User: The site on this target poses a mixed problem: a greasy patch lies beside positive charges and exposed backbone, so a binder must cover the first without leaving the others unsatisfied. The target is the putative transcriptional modulator of MazE/toxin, MazF, from Nitrososphaerota, and the binder is a nanobody.
Target sequence: MSSSSSSSYSASQRDIVLVPYPFSDLSQAKYRPAIVISNNTYNRKFKDFIAIPLTSNPNTRDHTIPVTSKEMTSGSLTVASVAKVDKVFSLEQRLVVKRYGQLREDVFDKIRAELIKLIN
Starting nanobody: QVQLQESGGGLVQAGGSLRLSCAASGTIFEIIEMGWYRQAPGKERELVAGILNTGYARYADSVKSRFTISRDNAKNTVYLQMNSLKPEDTAVYYCAAYVLDTTIRRYWGQGTQVTVSS

Backbone model:
Amino acid sequence: MSSSSSSSYSASQRDIVLVPYPFSDLSQAKYRPAIVISNNTYNRKFKDFIAIPLTSNPNTRDHTIPVTSKEMTSGSLTVASVAKVDKVFSLEQRLVVKRYGQLREDVFDKIRAELIKLIN
Amino acid sequence: QVQLQESGGGLVQAGGSLRLSCAASGTIFEIIEMGWYRQAPGKERELVAGILNTGYARYADSVKSRFTISRDNAKNTVYLQMNSLKPEDTAVYYCAAYVLDTTIRRYWGQGTQVTVSS
Repeated sequence: MSSSSSSSYSASQRDIVLVPYPFSDLSQAKYRPAIVISNNTYNRKFKDFIAIPLTSNPNTRDHTIPVTSKEMTSGSLTVASVAKVDKVFSLEQRLVVKRYGQLREDVFDKIRAELIKLIN
Repeated sequence: QVQLQESGGGLVQAGGSLRLSCAASGTIFEIIEMGWYRQAPGKERELVAGILNTGYARYADSVKSRFTISRDNAKNTVYLQMNSLKPEDTAVYYCAAYVLDTTIRRYWGQGTQVTVSS
């Protein structure tokens, strides 16, 4: 049988994915790469995932961490970006339109540290 | 570099049905969403339905129970089955495709007229 299009993306922590965001603006599609930050216990249990967006044109460098292909264990990004660690959001896993690859764990440790600073 | 060709529009009586098709051609790039917008005279173009490459479909509230969008990824073609048509559905219907290359670009078709007579 074919595993054709529909697919069920299953989120894994540190995935870099392309999603429609912000999702609330359904009248005008807008797509953004994002890093999955939710852990895999959460990702297996729920249909959502928790993420932070990447941007190539940040308005500020506050709470940002650089992300390029060098920061990934697999896959690549075509545009050098930063992760905007303070812009946490959640979204349904089935809205992921593409997976670019996965972030290195040492870079993810920097994101985790920044998130902890924001809530402590 | 992506061209969209709509077909299937026409004149139909209220309560009737039409099926629109839109085929994308041109340079091979990833099409992440295809959909349909419509524009009635004097109004802004509005989303009718969209479908992601994953099969997830979205609909405007005014059409949700009457229209069905579907997509054949192998043919880069999207379809809009429009049932229970009403005079207020009269508009030019435009196909749209969101294509990922280095960035995401939106392409439009030339539009196809749908006229629903009472």
How does the starting design meet that problem?

Expert: Every structure and every effect on binding discussed here is computed by a structure prediction model judging the interface; nothing is measured. Numbering simply runs along each chain. In the modelled complex, binder I32 (CDR1) and L52 (CDR2) cover target Y31 and V97, with L52 also reaching L95. Binder Y56 lies on target R94 and L95, while N53 and T54 hydrogen-bond to the backbone of V97 and R94. Binder E30 forms a salt bridge with target K98. This design is the first reference.

User: Take two CDR2 neighbors together, N53Q and Y56W. What happens?

Expert: The variant is predicted to bind worse, so the reference stays. In the reference, N53 hydrogen-bonds to the backbone of target V97 and Y56 covers R94 and L95. The model places neither new side chain reliably, so the replacement contacts can't be read. One likely factor is size: Q is longer than N, and W is bulkier than Y.

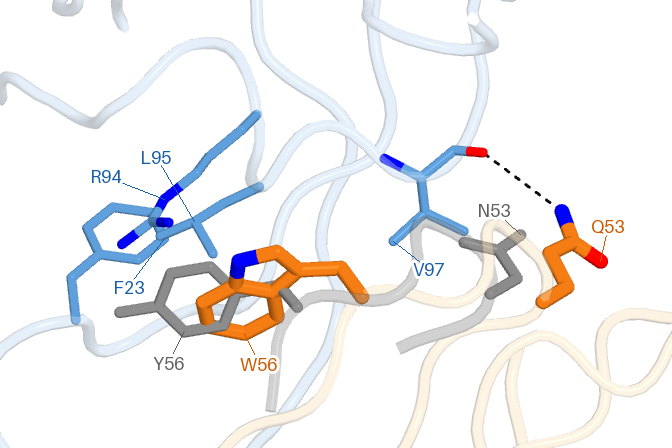
N53Q and Y56W beside target F23, R94, L95 and V97, with the old side chains gray, the new ones orange and the target blue. These views use one predicted model apiece and draw its polar contacts as dashes; the text goes by what most predictions agree on, which may be fewer bonds.

User: And histidine at both positions, N53H with Y56H?

Expert: This pair is computed to be highly unfavorable, and the reference is unchanged. The same contacts are at stake: N53 with the V97 backbone, Y56 with R94 and L95. The new histidines have no dependable placement. Histidine is more polar than tyrosine and has a smaller ring, which probably suits the L95 surface less well, though the two substitutions can't be separated.

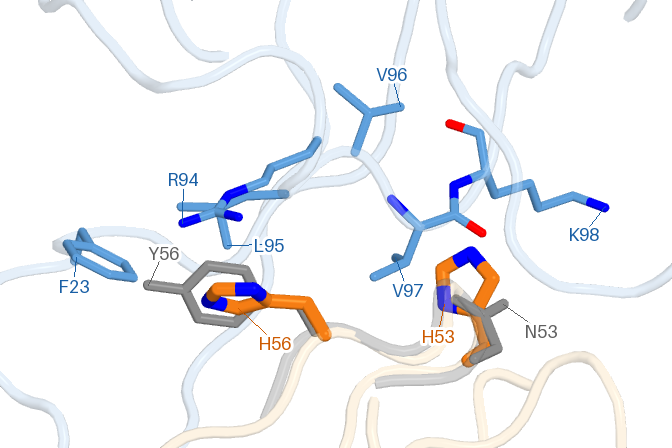
N53H and Y56H laid onto the reference pose, near target R94, L95 and V97.

User: Moving to CDR1, what do E30P and I32V do together?

Expert: They are predicted to impair binding severely; the reference holds. E30 makes the salt bridge with target K98, and I32 rests against Y31 and V97. Proline carries no charge, so it can't replace that salt bridge, a plausible part of the loss. Valine keeps the greasy character of I32 but is smaller. Neither new residue is confidently positioned, so their shares remain unknown.

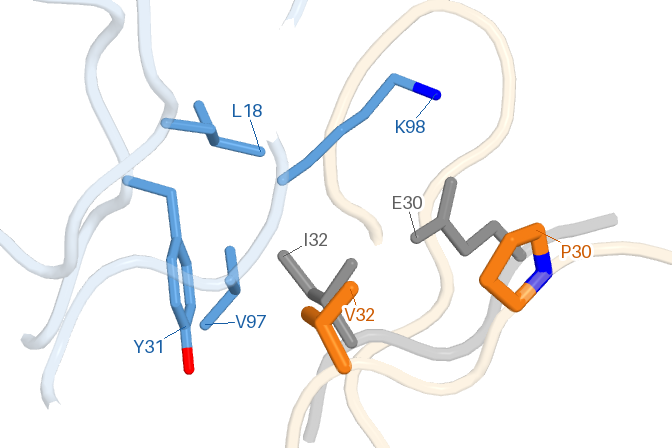
E30P and I32V near target Y31, V97 and K98.

User: What about E33G in CDR1 with T102V in CDR3?

Expert: Binding is predicted to be much worse, and the reference carries on. E33 hydrogen-bonds to target Y31 and lies against it, whereas T102 has only slight contact with T78. Glycine has no side chain to do E33's work, which may explain much of the drop. T102V had little contact to lose, but without a reliable pose it can't be cleared of blame.

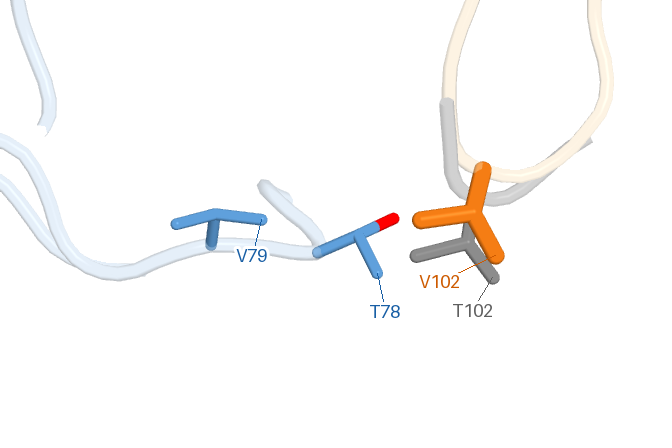
T102V near target T78 and V79.

User: Next, L52P in CDR2 and L100V in CDR3.

Expert: The combination is computed to be strongly unfavorable, so it is set aside. L52 touches three target residues, Y31, L95 and V97, and L100 lies against the K98 side chain. Both replacements are smaller than leucine and probably cover less nonpolar surface. The model gives no trustworthy position for either one.

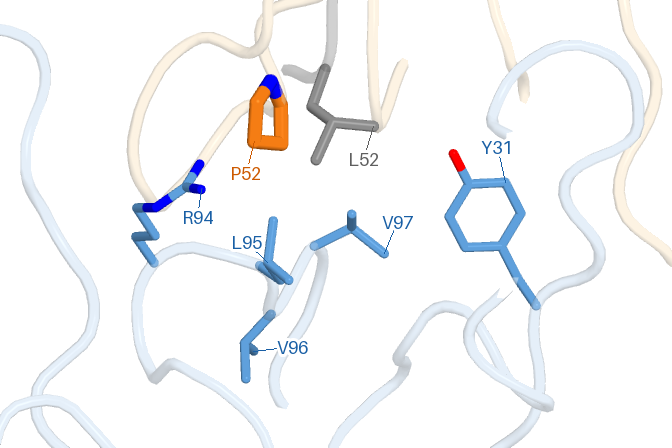
L52P near target Y31, L95 and V97.

User: How do T54S in CDR2 and Y98I in CDR3 fare?

Expert: Predicted binding is essentially unchanged, and the reference is kept. S54 still hydrogen-bonds to the backbone of target R94, as T54 does, and I98 still touches A29 and Y31, as Y98 does. Serine retains threonine's hydroxyl, which fits the preserved hydrogen bond. At position 98, an aliphatic side chain appears able to stand in for the aromatic one.

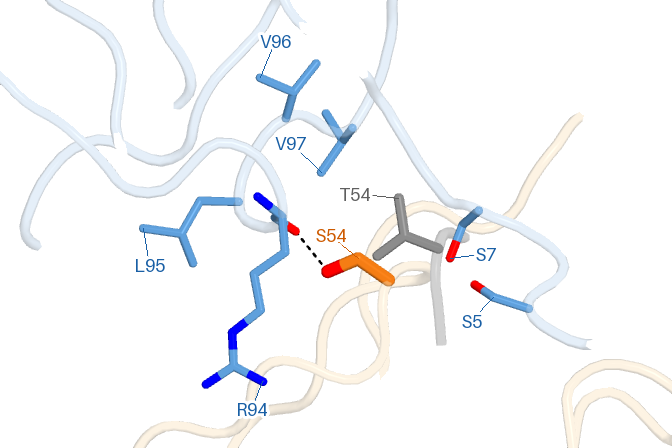
T54S near target S7, R94 and V96.

User: Now E30W with T54H?

Expert: This variant is predicted to bind far worse, leaving the reference in place. E30 supplies the salt bridge to target K98, and T54 the hydrogen bond to the R94 backbone. Tryptophan is neutral, so the charge pairing with K98 is presumably lost. Histidine can hydrogen-bond but is larger than threonine; whether it does so here is unclear, because the pose is unreliable.

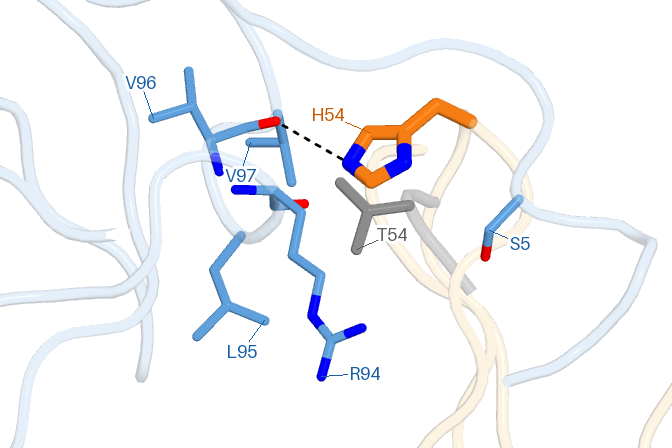
T54H near target R94, L95 and V96.

User: What if position 54 becomes aromatic, T54Y, alongside R106N in CDR3?

Expert: Binding is predicted to suffer heavily, and the reference remains. T54 bonds to the R94 backbone, and R106 hydrogen-bonds to target Q28. Tyrosine does have a hydroxyl, but it is much bulkier than threonine, so crowding is a reasonable suspicion. R106N also swaps a long charged side chain for a short neutral one, and the prediction doesn't divide the damage between them.

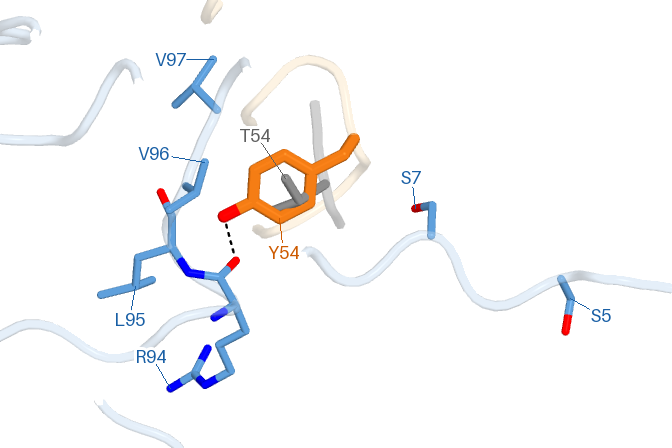
T54Y near target S7, R94 and V96.

User: And T54V with R58S, both in CDR2?

Expert: The pair is computed to be very unfavorable; the reference stands. Valine is close to threonine in size but has no hydroxyl, so its side chain can't keep the hydrogen bond to the R94 backbone. That is a likely contributor. R58, which lies over target F23 and L26, meanwhile shrinks to serine. No confident placement exists for either new side chain.

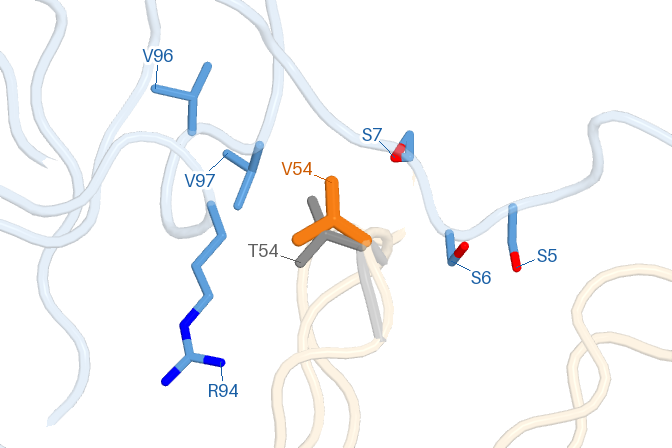
T54V laid onto the reference pose, near target S7, R94 and V96.

User: Try I32P together with T54I.

Expert: This is predicted to impair binding badly, so the reference doesn't change. I32 covers target Y31 and V97, and T54 holds the R94 backbone. Isoleucine, like valine, offers no hydrogen-bonding group at position 54, which probably costs that contact. I32P changes the greasy CDR1 contact at the same time, so the effects are mixed, and the new pose is too uncertain to sort them out.

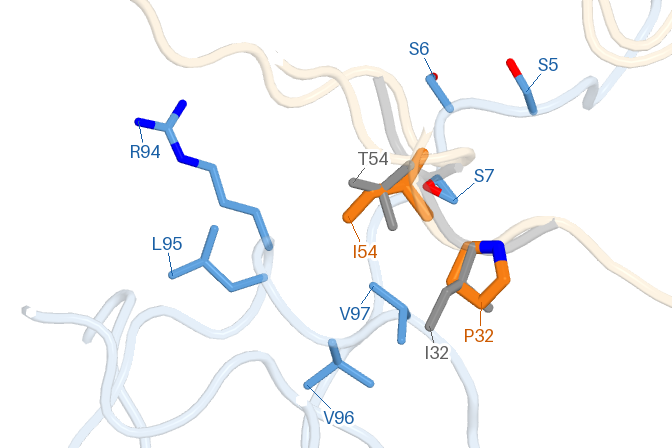
I32P and T54I laid onto the reference pose, near target Y31's neighbor V97 and residues S7 and R94.

User: What do Y56H in CDR2 and I104A in CDR3 do?

Expert: They are predicted to make binding far worse, and the reference is retained. Y56 covers target R94 and L95, while I104 touches L18 and Y31. Both substitutions reduce nonpolar surface, histidine by being more polar and alanine by being small, which may be why the interface suffers. The model can't settle where either new residue sits.

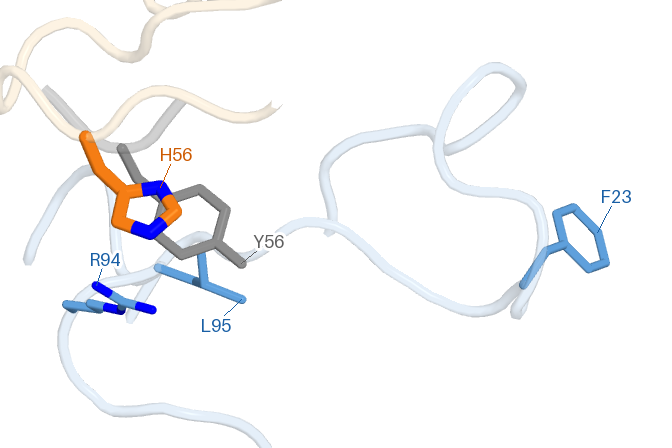
Y56H near target F23, R94 and L95.

User: Consider R58N in CDR2 with Y98S in CDR3.

Expert: This variant is predicted to improve binding and becomes the new reference. R58 lay over target F23 and L26; N58 touches D25 and L26 and hydrogen-bonds to the L26 backbone. S98 keeps no steady contact, so Y98's hold on A29 and Y31 is gone. The whole pose shifts: L52 gains L26, while E33 loses its contacts with Y31 and I104 loses L18. A compact amide that can bond to backbone plausibly suits position 58, but the gain belongs to the pair.

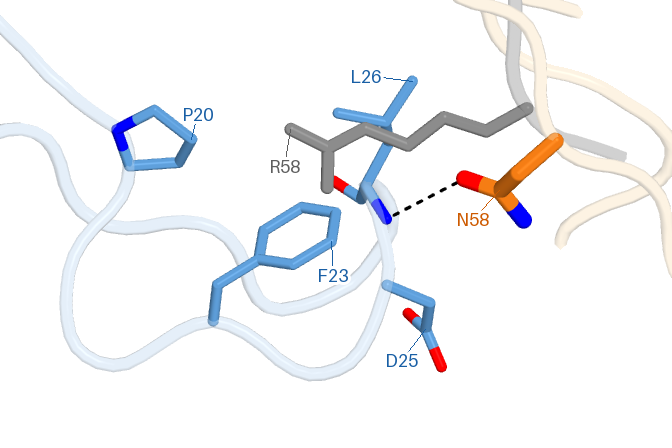
R58N near target F23, D25 and L26.

User: From that reference, what do E30D and I104V do?

Expert: Together they are computed to be favorable, and this variant takes over as the reference. D30 keeps the salt bridge with target K98, and V104 still touches Y31, as I104 did. Both substitutions shorten a side chain while preserving its character, negative at 30 and greasy at 104. The listed contacts are the same before and after, so they don't explain the improvement.

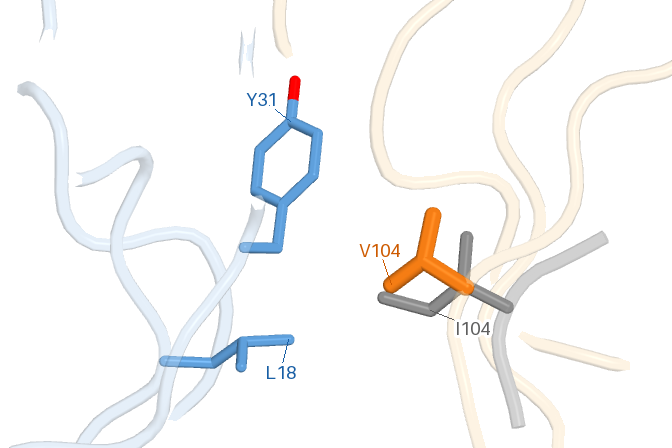
I104V near target L18 and Y31.

User: What about two CDR1 neighbors, I32L and E33D?

Expert: The variant is predicted to bind much worse, and the reference stays. I32 covers target Y31 and V97; E33 now only grazes L26 and Y31. Leucine is as greasy as isoleucine and aspartate as negative as glutamate, so the contacts give no clear reason for so large a drop. Shape at position 32 may matter, but the new pose is unreliable.

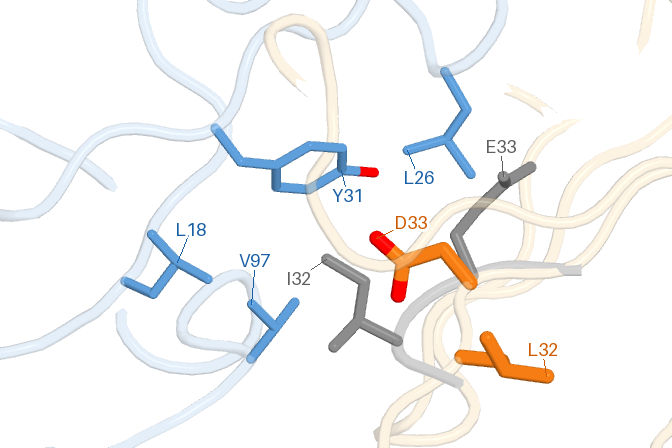
I32L and E33D laid onto the reference pose, near target L26, Y31 and V97.

User: And E33M in CDR1 with V99I in CDR3?

Expert: Binding is predicted to improve, so this becomes the reference. M33 makes the same slight contact with target L26 and Y31 that E33 made, and position 99 has no steady contact before or after. The visible gains lie elsewhere: framework Y37 now hydrogen-bonds to the S27 backbone, and L47 touches L26. Trading a charge for a greasy side chain near L26 and Y31 may help, but V99I is not excluded as a cause.

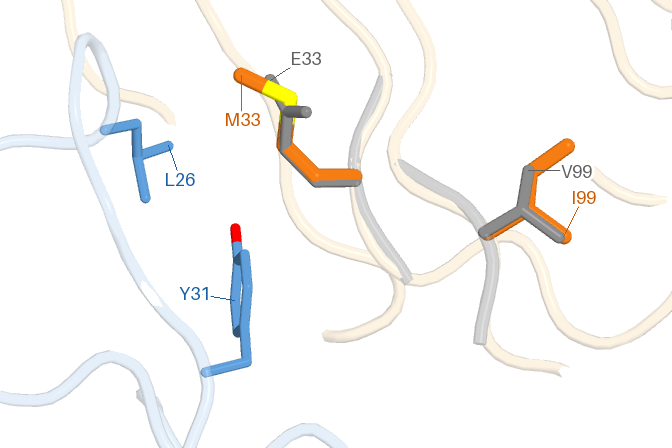
E33M and V99I near target L26 and Y31.

User: On this reference, how do T54H and N58R behave?

Expert: The pair is predicted to impair binding, and the reference is kept. H54 still hydrogen-bonds to the R94 backbone and adds the V96 backbone, but T54's contacts with target S7, including a hydrogen bond from the binder's own backbone, disappear. R58 bonds to the S24 backbone instead of L26's. M33 gains L26, yet N53 no longer lies against V97 and Y56 loses L26. The new hydrogen bonds apparently don't compensate for the lost contacts.

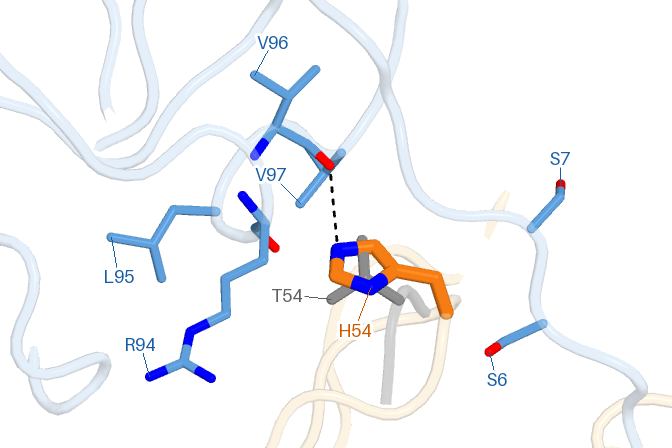
T54H near target S7, R94 and V96.

User: What about L52Y in CDR2 and R106P in CDR3?

Expert: This is computed to be severely unfavorable, so the reference is unchanged. L52 covers target L26, L95 and V97, and R106 hydrogen-bonds to the S27 backbone. Proline's side chain has no hydrogen-bonding group, so that contact is probably lost. Tyrosine is also larger and more polar than leucine, and with no dependable pose the two effects stay entangled.

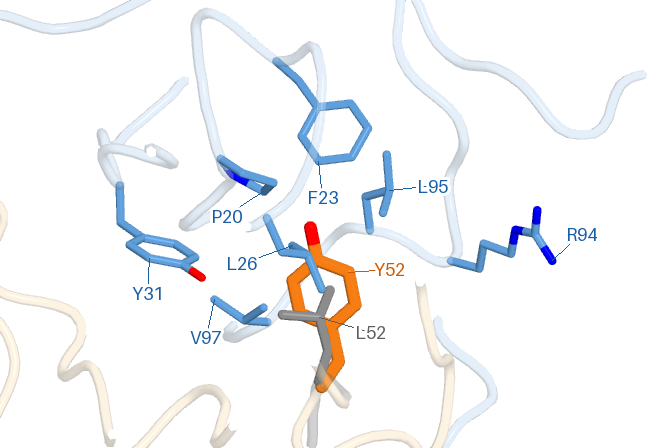
L52Y laid onto the reference pose, near target L26, L95 and V97.

User: Which design stands at the end, and what does this target want from a binder?

Expert: The best design is the reference carrying E30D, E33M, R58N, Y98S, V99I and I104V. It is predicted to bind far better than the start, with moderate confidence in its interface.
Best design: QVQLQESGGGLVQAGGSLRLSCAASGTIFDIIMMGWYRQAPGKERELVAGILNTGYANYADSVKSRFTISRDNAKNTVYLQMNSLKPEDTAVYYCAASILDTTVRRYWGQGTQVTVSS

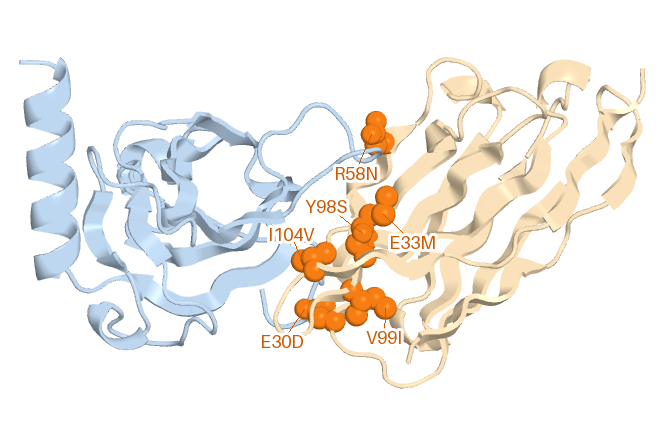
The whole modelled complex, with the target pale blue, the binder pale orange and the side chains that differ from the start shown as orange spheres.

The predictions favor a greasy core: I32 against target Y31 and V97, and L52 against L26, L95 and V97. Every replacement tried at either position accompanies a large predicted loss, always with a partner. Y56 belongs beside them as an aromatic residue over F23, L26, R94 and L95; tryptophan fares worse there and histidine much worse, again in pairs.

Around that core, the target's backbone wants compact polar partners. N53 serves V97, and neither Q nor H is favored in its place. At 54, a small hydroxyl residue looks best: serine holds level, while V, I, Y and H all appear in losing pairs. At 58, N reaches the L26 backbone and is favored over R, though both comparisons include a second substitution. R106 is worth keeping for S27, since N and P both come with large losses.

Position 30 seems to want a negative charge near K98: D does well, P and W poorly, though the salt bridge is not among the final design's main contacts. Position 33 tolerates M, whereas G and D accompany losses. Position 104 accepts V but perhaps not A, and 98 needs no large side chain. What to avoid, then, is proline or added bulk in the core, and loss of the small polar groups that meet the backbone. Most substitutions were paired, so these remain leads rather than isolated effects.